# Reading a nanobody interface on a phage minor tail protein

The target is a minor tail protein from Caudoviricetes.

Target sequence: MIDAVTASLLNGDHIGHIIEFDWLFPASLVKARVSGELREIHHASEGYVDVWLSNSASGEKEEFSIYVGKKVDVHT

Starting nanobody: EVQLVESGGGLVQPGRSLTLSCAASGFTVILLDTGWYRQAPGKQRELVAAIVPRRIYYADSVKGRFTISRDNAKNSIYLQMNSLRPEDTALYYCAAYDSRIDEFYWGQGTQVTVSS

The predicted pose of the binder on its target:
Amino acid sequence: MIDAVTASLLNGDHIGHIIEFDWLFPASLVKARVSGELREIHHASEGYVDVWLSNSASGEKEEFSIYVGKKVDVHT
Amino acid sequence: EVQLVESGGGLVQPGRSLTLSCAASGFTVILLDTGWYRQAPGKQRELVAAIVPRRIYYADSVKGRFTISRDNAKNSIYLQMNSLRPEDTALYYCAAYDSRIDEFYWGQGTQVTVSS
Repeated sequence: MIDAVTASLLNGDHIGHIIEFDWLFPASLVKARVSGELREIHHASEGYVDVWLSNSASGEKEEFSIYVGKKVDVHT
Repeated sequence: EVQLVESGGGLVQPGRSLTLSCAASGFTVILLDTGWYRQAPGKQRELVAAIVPRRIYYADSVKGRFTISRDNAKNSIYLQMNSLRPEDTALYYCAAYDSRIDEFYWGQGTQVTVSS
């Protein structure tokens, strides 16, 4: 099951779930789809949300900063 | 209605500085990816600098010479261009991308010409 939320609504219940969102590379304007297990979330008053995603095969995390209104798909 | 209006272009001598401005209306600059792109005659458009959440990108050819910034109170984006070279001659465009609706917005461009 996949639920769509805005990034501002990501919370502790989403930790451990796979999330997905669109990503733009500014130099090429190529659009990609990012997917990973949500490990950490940081909310602040800056208009964006920081997320850390992982894959259990690695243990390493990747940090993404996304605007609070961005659509995020959460696998439940 | 979204609008981006560039200003500050002109003819300058090599080694001099110039500041480009981009006034945005119809959206708030801190909510979108924003940047500067340029196109020289006979060449493809290229990234100069971009602001995204927590990151600023620069083309390798301008690193250390150009600085992108924004002023949230004035809803404006700036490009400070130092140590200008003839190779920087191009039409400079302000751009914004709204990922919520997959829309790009472009200004009309401002010409920068660097020559003796």

All structures and binding effects described here are computed, and only experiments could confirm them.

## The loops facing target Tyr67 and Lys31

What does L32W+D33N do to the starting nanobody, our first reference? It brings a predicted loss. In the reference, CDR1 residues Leu32 and Asp33 form backbone hydrogen bonds with target Tyr67, and Asp33 also bonds to it through its side chain. The mutant cannot be placed reliably on the target, so either the bulky tryptophan or the missing charge could be responsible.

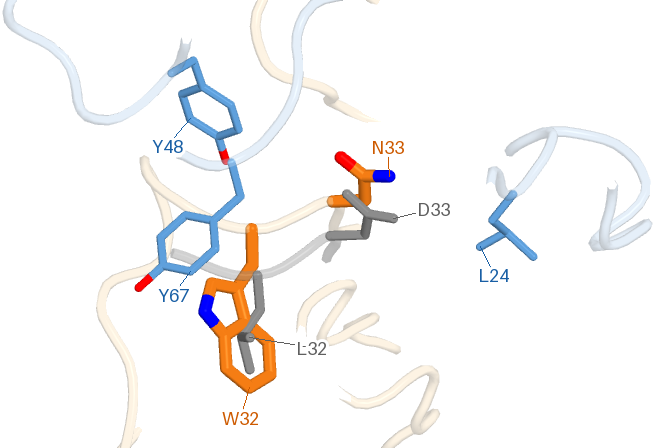
L32W+D33N near target Leu24, Tyr48 and Tyr67, with old side chains in gray, new ones in orange and target residues in blue. These views use one predicted model apiece and draw its polar contacts as dashes; the text goes by what most predictions agree on, which may be fewer bonds.

How does Y57F+S99F fare? Predicted binding is about the same, and the reference stays. Binder Phe57 rests on target Pro26 as the tyrosine did, suggesting that the hydroxyl is dispensable. Binder Phe99 exchanges serine's hydrogen bond to target Lys70 for packing against Tyr67, Gly69 and Lys70, perhaps an even trade.

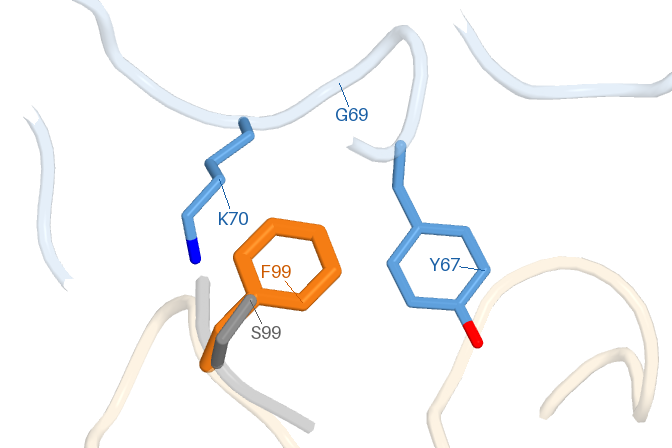
S99F beside target Tyr67, Gly69 and Lys70.

What about I30E+D33G? The result is a predicted loss. Binder Ile30 only grazes target Tyr67, whereas Asp33 hydrogen-bonds to it. Glycine removes that side chain and may loosen the loop, but the mutant has no dependable placement against which to check this.

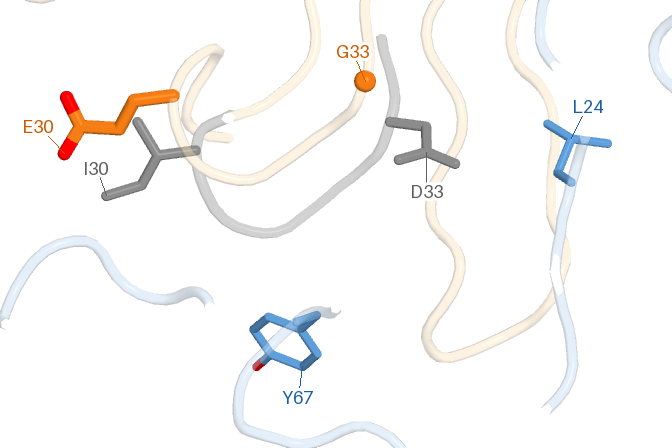
I30E+D33G with target Leu24 and Tyr67.

Where does L32R+D102N lead? It gives a predicted gain and becomes the reference. Binder Arg32 keeps the backbone hydrogen bond to target Tyr67. In CDR3, Asn102 gives up aspartate's salt bridge to target Lys31 and lies against target Asp22, while binder Glu103 takes over the bridge. Binder Ser99 and Arg100 let go of target Lys70 and Gly69, respectively. A neutral amide probably suits the acidic Asp22 better than another acid would, although the gain belongs to the pair of mutations.

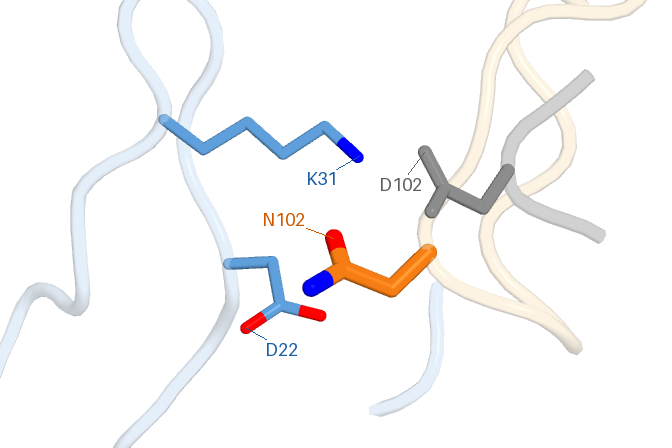
D102N with target Asp22 and Lys31.

## CDR2 and the acidic patch

What follows from L31N+R54N? A loss is predicted. Binder Arg54 forms a salt bridge with target Asp50 and a hydrogen bond with Ser65, while the shorter, neutral Asn54 reaches only target Tyr48. Binder Asn31 settles against target Tyr67, but binder Arg70 loses its hydrogen bond to that residue. Leaving Asp50 without its positive partner is a plausible cost.

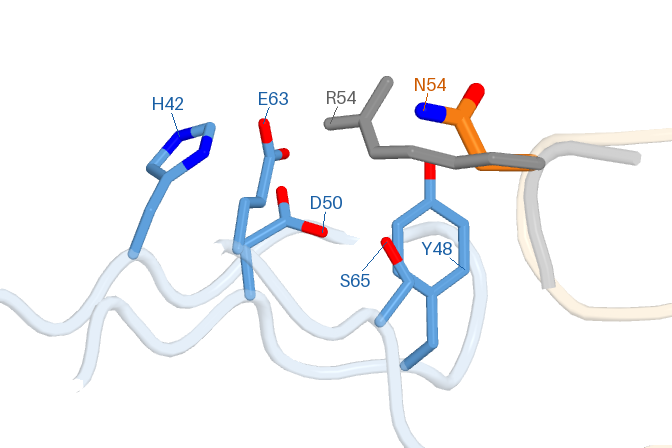
R54N among target Tyr48, Asp50, Glu63 and Ser65.

How does the interface take D33S+P53E? The predicted loss is large. In the reference, binder Asp33 lies against target Tyr67, and binder Pro53 nestles among target Tyr48, Ser65, Ile66 and Tyr67. No trustworthy arrangement emerges for the mutant. Replacing a compact, rigid ring with a flexible acid may spoil both the fit and the loop's shape.

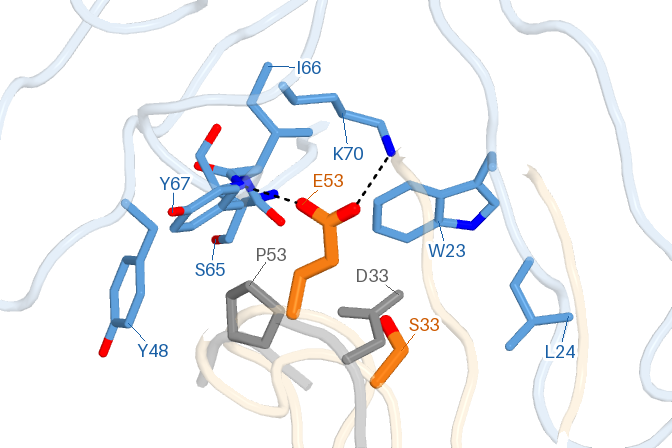
D33S+P53E with target Leu24, Tyr48, Ser65, Ile66 and Tyr67.

What happens with R54K+R100E? There is a predicted gain, and both mutations carry forward. Binder Lys54 stays against target Tyr48 and now forms salt bridges with Glu63 as well as Asp50. Its compact charged tip may sit between these acids better than arginine's broad one. Binder Glu100 just brushes target Lys71, where its negative charge could also help. The gain comes even though binder Arg32 loses its backbone bond to target Tyr67.

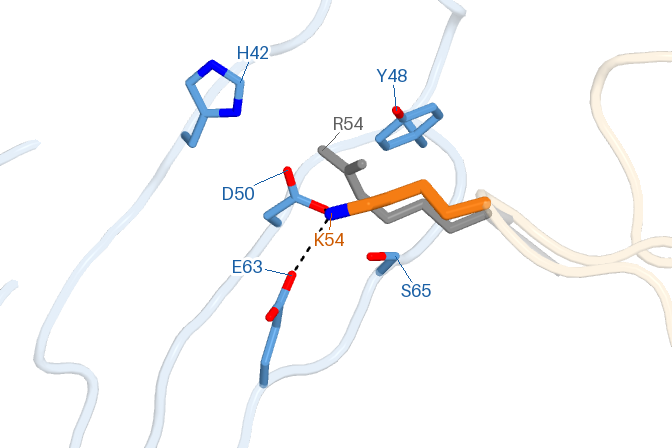
R54K facing target Tyr48, Asp50, Glu63 and Ser65.

## The rim at target Lys71 and Gly47

How does R32L+E100Y compare? It shows a predicted loss. Binder Leu32 recovers the backbone bond to target Tyr67, and binder Tyr100 leans on target Lys71, so the contacts do not explain the result. Both mutations remove a charge, which may matter over longer distances.

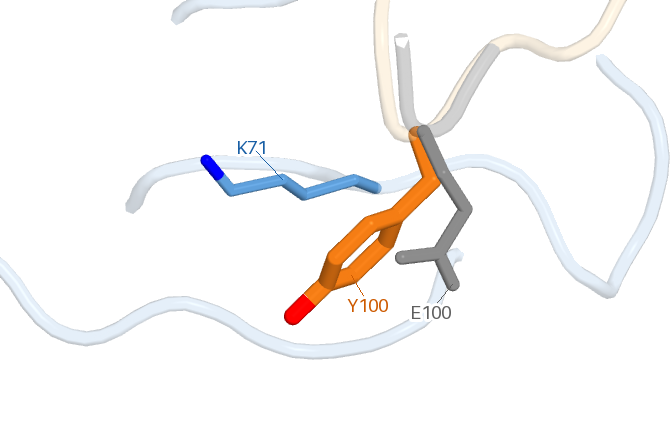
E100Y next to target Lys71.

And L31G+R55K? This mutant yields a predicted gain and is the new reference. Binder Leu31 lay against target Gly47, whereas Gly31 only skims that region. Neither arginine nor lysine at binder position 55 holds a steady contact.

Their neighbors change more. Binder Arg32 now hydrogen-bonds to target Tyr67 and lies along it, and binder Val52 meets target Pro26. In exchange, binder Pro53 leaves target Ile66 and Tyr67, and binder Arg70 loses its bond to Tyr67. Glycine may give CDR1 the room to resettle, though its effect is not isolated.

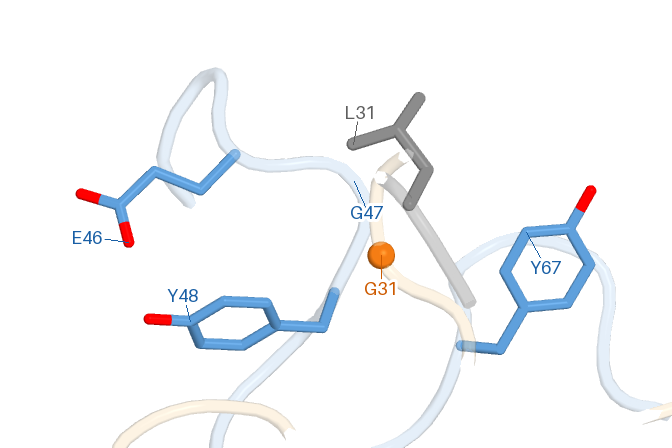
L31G near target Glu46, Gly47, Tyr48 and Tyr67, with the old binder laid onto the new pose.

## The hydrophobic patch around target Leu24

What does I30V+F104H change? Predicted binding holds roughly level, so the reference is kept. Binder Val30 touches the target as lightly as isoleucine did. Binder His104 keeps phenylalanine's contacts with target Leu24 and Leu29 but not Pro26, suggesting that another flat ring can serve here.

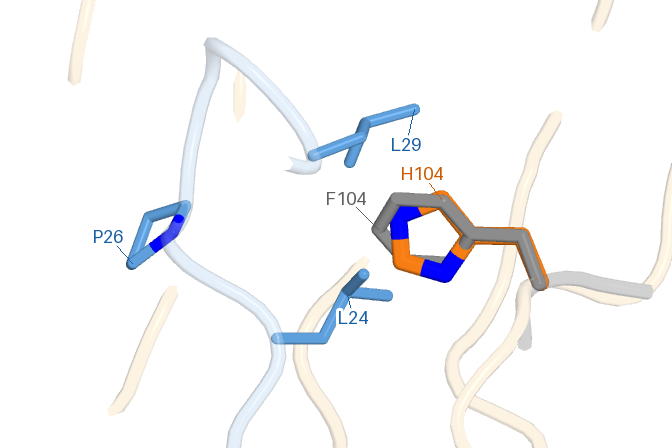
F104H with target Leu24, Pro26 and Leu29.

What comes of P53D+N102Y? It produces a predicted loss. Binder Asn102 had been resting on target Asp22 and Trp23 and hydrogen-bonding to the backbone of Trp23 and Leu24, whereas Tyr102 makes only glancing contact. The binder shifts, and its Asp53 finds a salt bridge with target Lys70 and a bond to the Tyr67 backbone. These and other new contacts apparently fail to compensate, as binder Arg32 also leaves target Tyr67 and binder Lys54 loses its bridge to target Asp50.

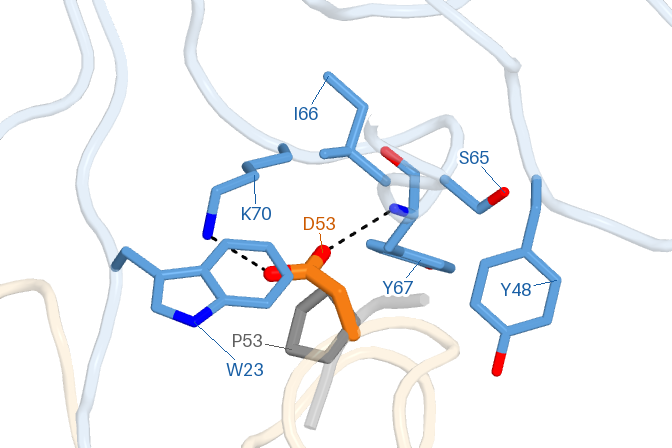
P53D with target Trp23, Tyr48, Tyr67 and Lys70, the old binder overlaid on the new pose.

How does R32Q+F104L turn out? The prediction is a loss. Binder Gln32 still touches target Tyr67 but lacks arginine's hydrogen bond, and binder Leu104 keeps target Leu24 and Leu29 while missing Pro26. His104 missed Pro26 too, with no evident cost, so that contact is an unlikely explanation. The bond to Tyr67 may matter more, as may those lost from binder Tyr97 to target Lys70 and from binder Asn102 to target Trp23.

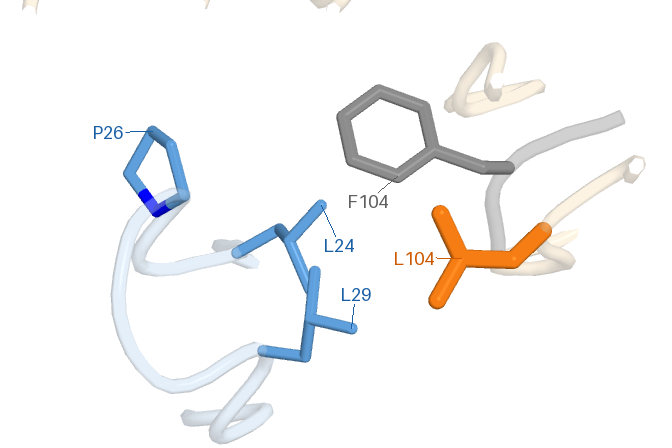
F104L beside target Leu24, Pro26 and Leu29.

## Target Glu46 to Asp50 and the neighboring Tyr67

What is the effect of I30Q+D33E? It comes out as a predicted loss. Binder Gln30 adds a hydrogen bond to the backbone of target Glu46, but binder Glu33 loses aspartate's faint contacts with target Leu24 and Pro26. Binder Asn102 also stops resting on target Trp23. Since the charge at position 33 is preserved, side-chain length may matter there.

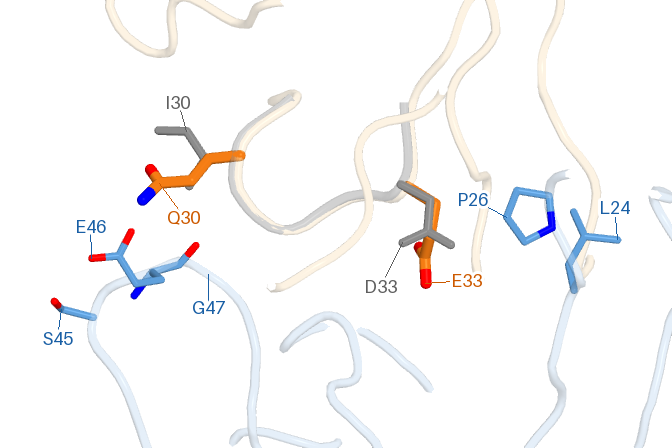
I30Q+D33E with target Leu24, Pro26, Glu46 and Gly47.

Which way does G31Y+R32K go? It goes to a predicted loss. Binder Tyr31 presses on target Gly47, while Lys32 hardly reaches target Tyr67, to which arginine was hydrogen-bonded. Binder Val52 leaves target Pro26, and the hydrogen bonds to target Lys70 and Trp23 disappear, despite new contacts elsewhere. Bulk at position 31 may undo the arrangement that glycine allowed.

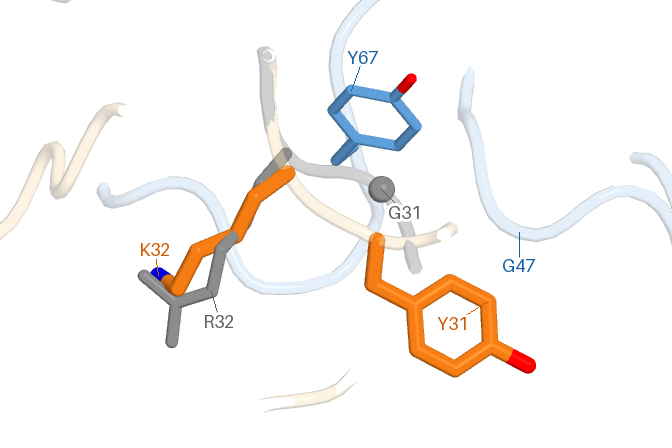
G31Y+R32K near target Gly47 and Tyr67, with the old binder superimposed on the new pose.

What should we expect of I30Y+K54Y? The pair gives a predicted loss. Binder Tyr30 hydrogen-bonds to the backbone of target Ser45, Glu46 and Gly47, a loop that isoleucine scarcely touched. Binder Tyr54 keeps target Tyr48 and hydrogen-bonds to Asp50, but the salt bridges to Asp50 and Glu63 are gone. Neutral hydrogen bonds seem a poor substitute for charge pairing at this patch.

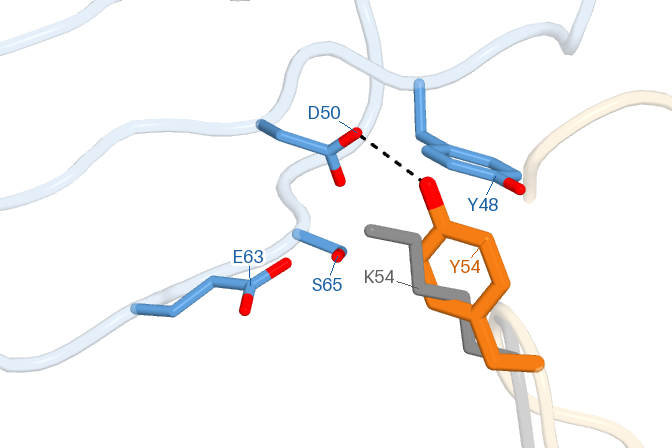
K54Y among target Tyr48, Asp50, Glu63 and Ser65.

How about G31R+R32D? A large loss is predicted. Both new binder residues lie against target Tyr67, but Arg32's hydrogen bond to it is missing. As with G31Y+R32K, binder Val52 leaves target Pro26 and the bonds to target Lys70 and Trp23 vanish. Filling glycine's space while reversing the adjacent charge may disturb the whole approach.

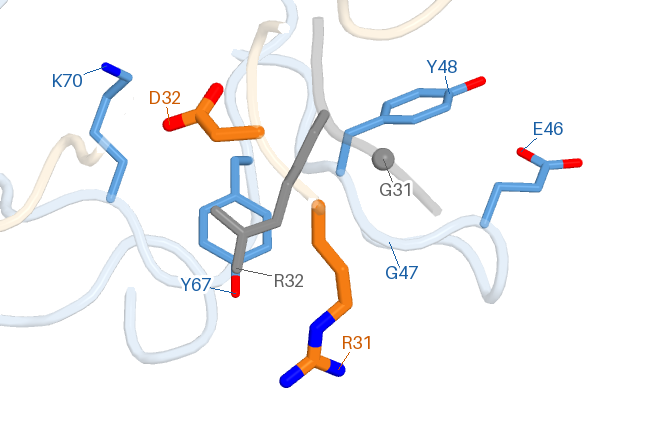
G31R+R32D with target Glu46, Gly47, Tyr48, Tyr67 and Lys70.

What does R32I+K54S bring? It causes a large predicted loss. Binder Ile32 and Ser54 still touch target Tyr67 and Tyr48, respectively, but the hydrogen bond to Tyr67 and the salt bridges to target Asp50 and Glu63 are absent. CDR3 also loses some packing against target Trp23 and Pro26. Simply touching the tyrosines appears insufficient.

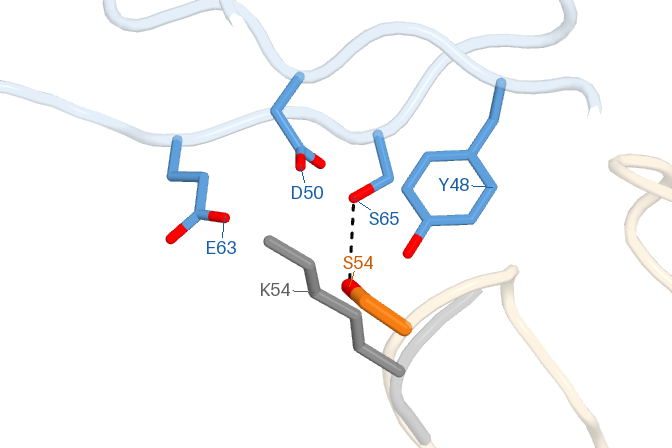
K54S facing target Tyr48, Asp50, Glu63 and Ser65.

## The stretch from target Asp22 to Lys31

Where does D33S+E100R land? It registers a predicted loss, which the contacts do little to explain. Binder Ser33 grazes target Pro26, where aspartate grazed both Leu24 and Pro26, and binder position 100 has no stable partner either way. The added net positive charge might be unwelcome near the target's lysines.

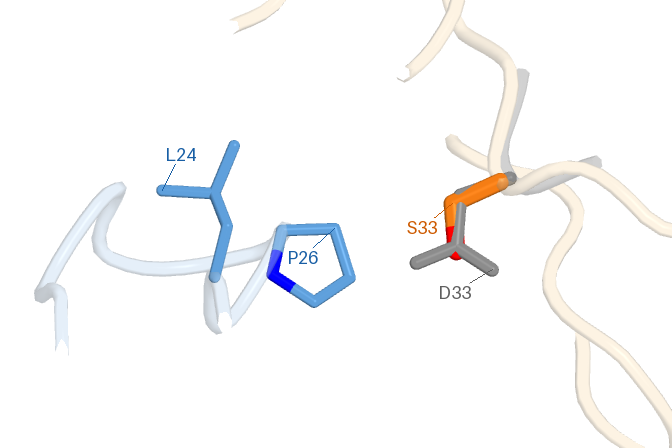
D33S next to target Leu24 and Pro26.

What results from N102P+F104H? The predicted loss is large. Proline has no side-chain amide to reproduce binder Asn102's bonds to the backbone of target Trp23 and Leu24, and it makes only a backbone bond to target Lys31. Binder His104 now makes little contact with the hydrophobic patch, and binder Tyr97 loses its bond to target Lys70. Because F104H was tolerated alongside I30V, proline is the likelier cause, though the mutations may compound each other.

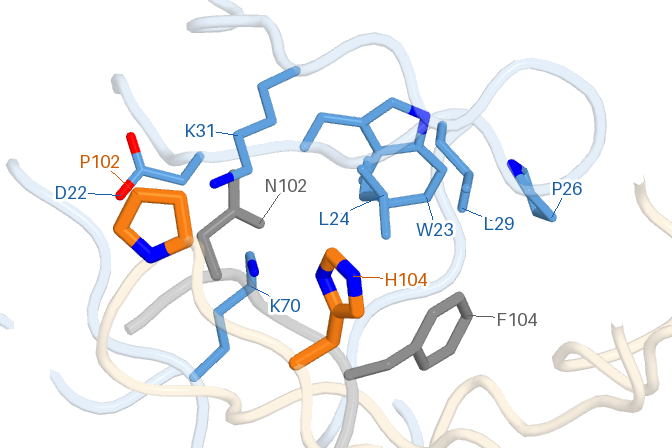
N102P+F104H with target Asp22, Trp23, Leu24, Leu29 and Lys31.

## The whole interface

The best design is the reference established by L31G+R55K. It carries L31G+L32R+R54K+R55K+R100E+D102N and shows a large predicted gain over the start, with a confidently modelled interface.

Final sequence: EVQLVESGGGLVQPGRSLTLSCAASGFTVIGRDTGWYRQAPGKQRELVAAIVPKKIYYADSVKGRFTISRDNAKNSIYLQMNSLRPEDTALYYCAAYDSEINEFYWGQGTQVTVSS

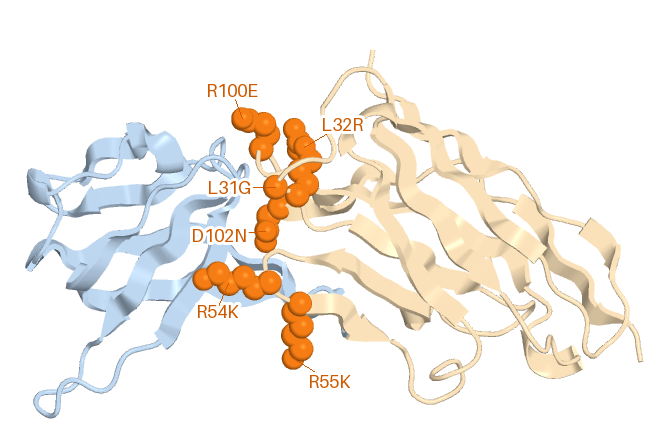
The final complex, with the target in pale blue, the binder in pale orange and side chains that differ from the start as orange spheres.

What does this target want from a binder? Every mutant changes a pair of residues, so preferences at single positions are inferences. The predictions favor a positive side chain at binder position 54, preferably lysine, facing target Asp50 and Glu63. They also favor arginine at binder position 32 to engage target Tyr67, with a small glycine before it, and asparagine at binder position 102 to bond with the backbone of target Trp23 and Leu24.

Around these polar contacts, the modelled interface relies on packing. Binder Pro53 fits against target Tyr48 and Ser65. Binder Tyr37, Leu47, Val52, Tyr57, Tyr97, Trp106 and a ring at position 104 cover target Leu24, Pro26, Ala27 and Leu29. Binder Tyr97 and Glu103 also hold target Lys70 and Lys31, respectively.

The predictions favor keeping binder Asp33 and Glu100 despite their sparse contacts. They argue against neutral residues at binder position 54, acids at 53, bulk at 31, replacements for Arg32, and proline or tyrosine at 102. Extra contacts at the rim bring no predicted gain when the central interactions are given up along the way.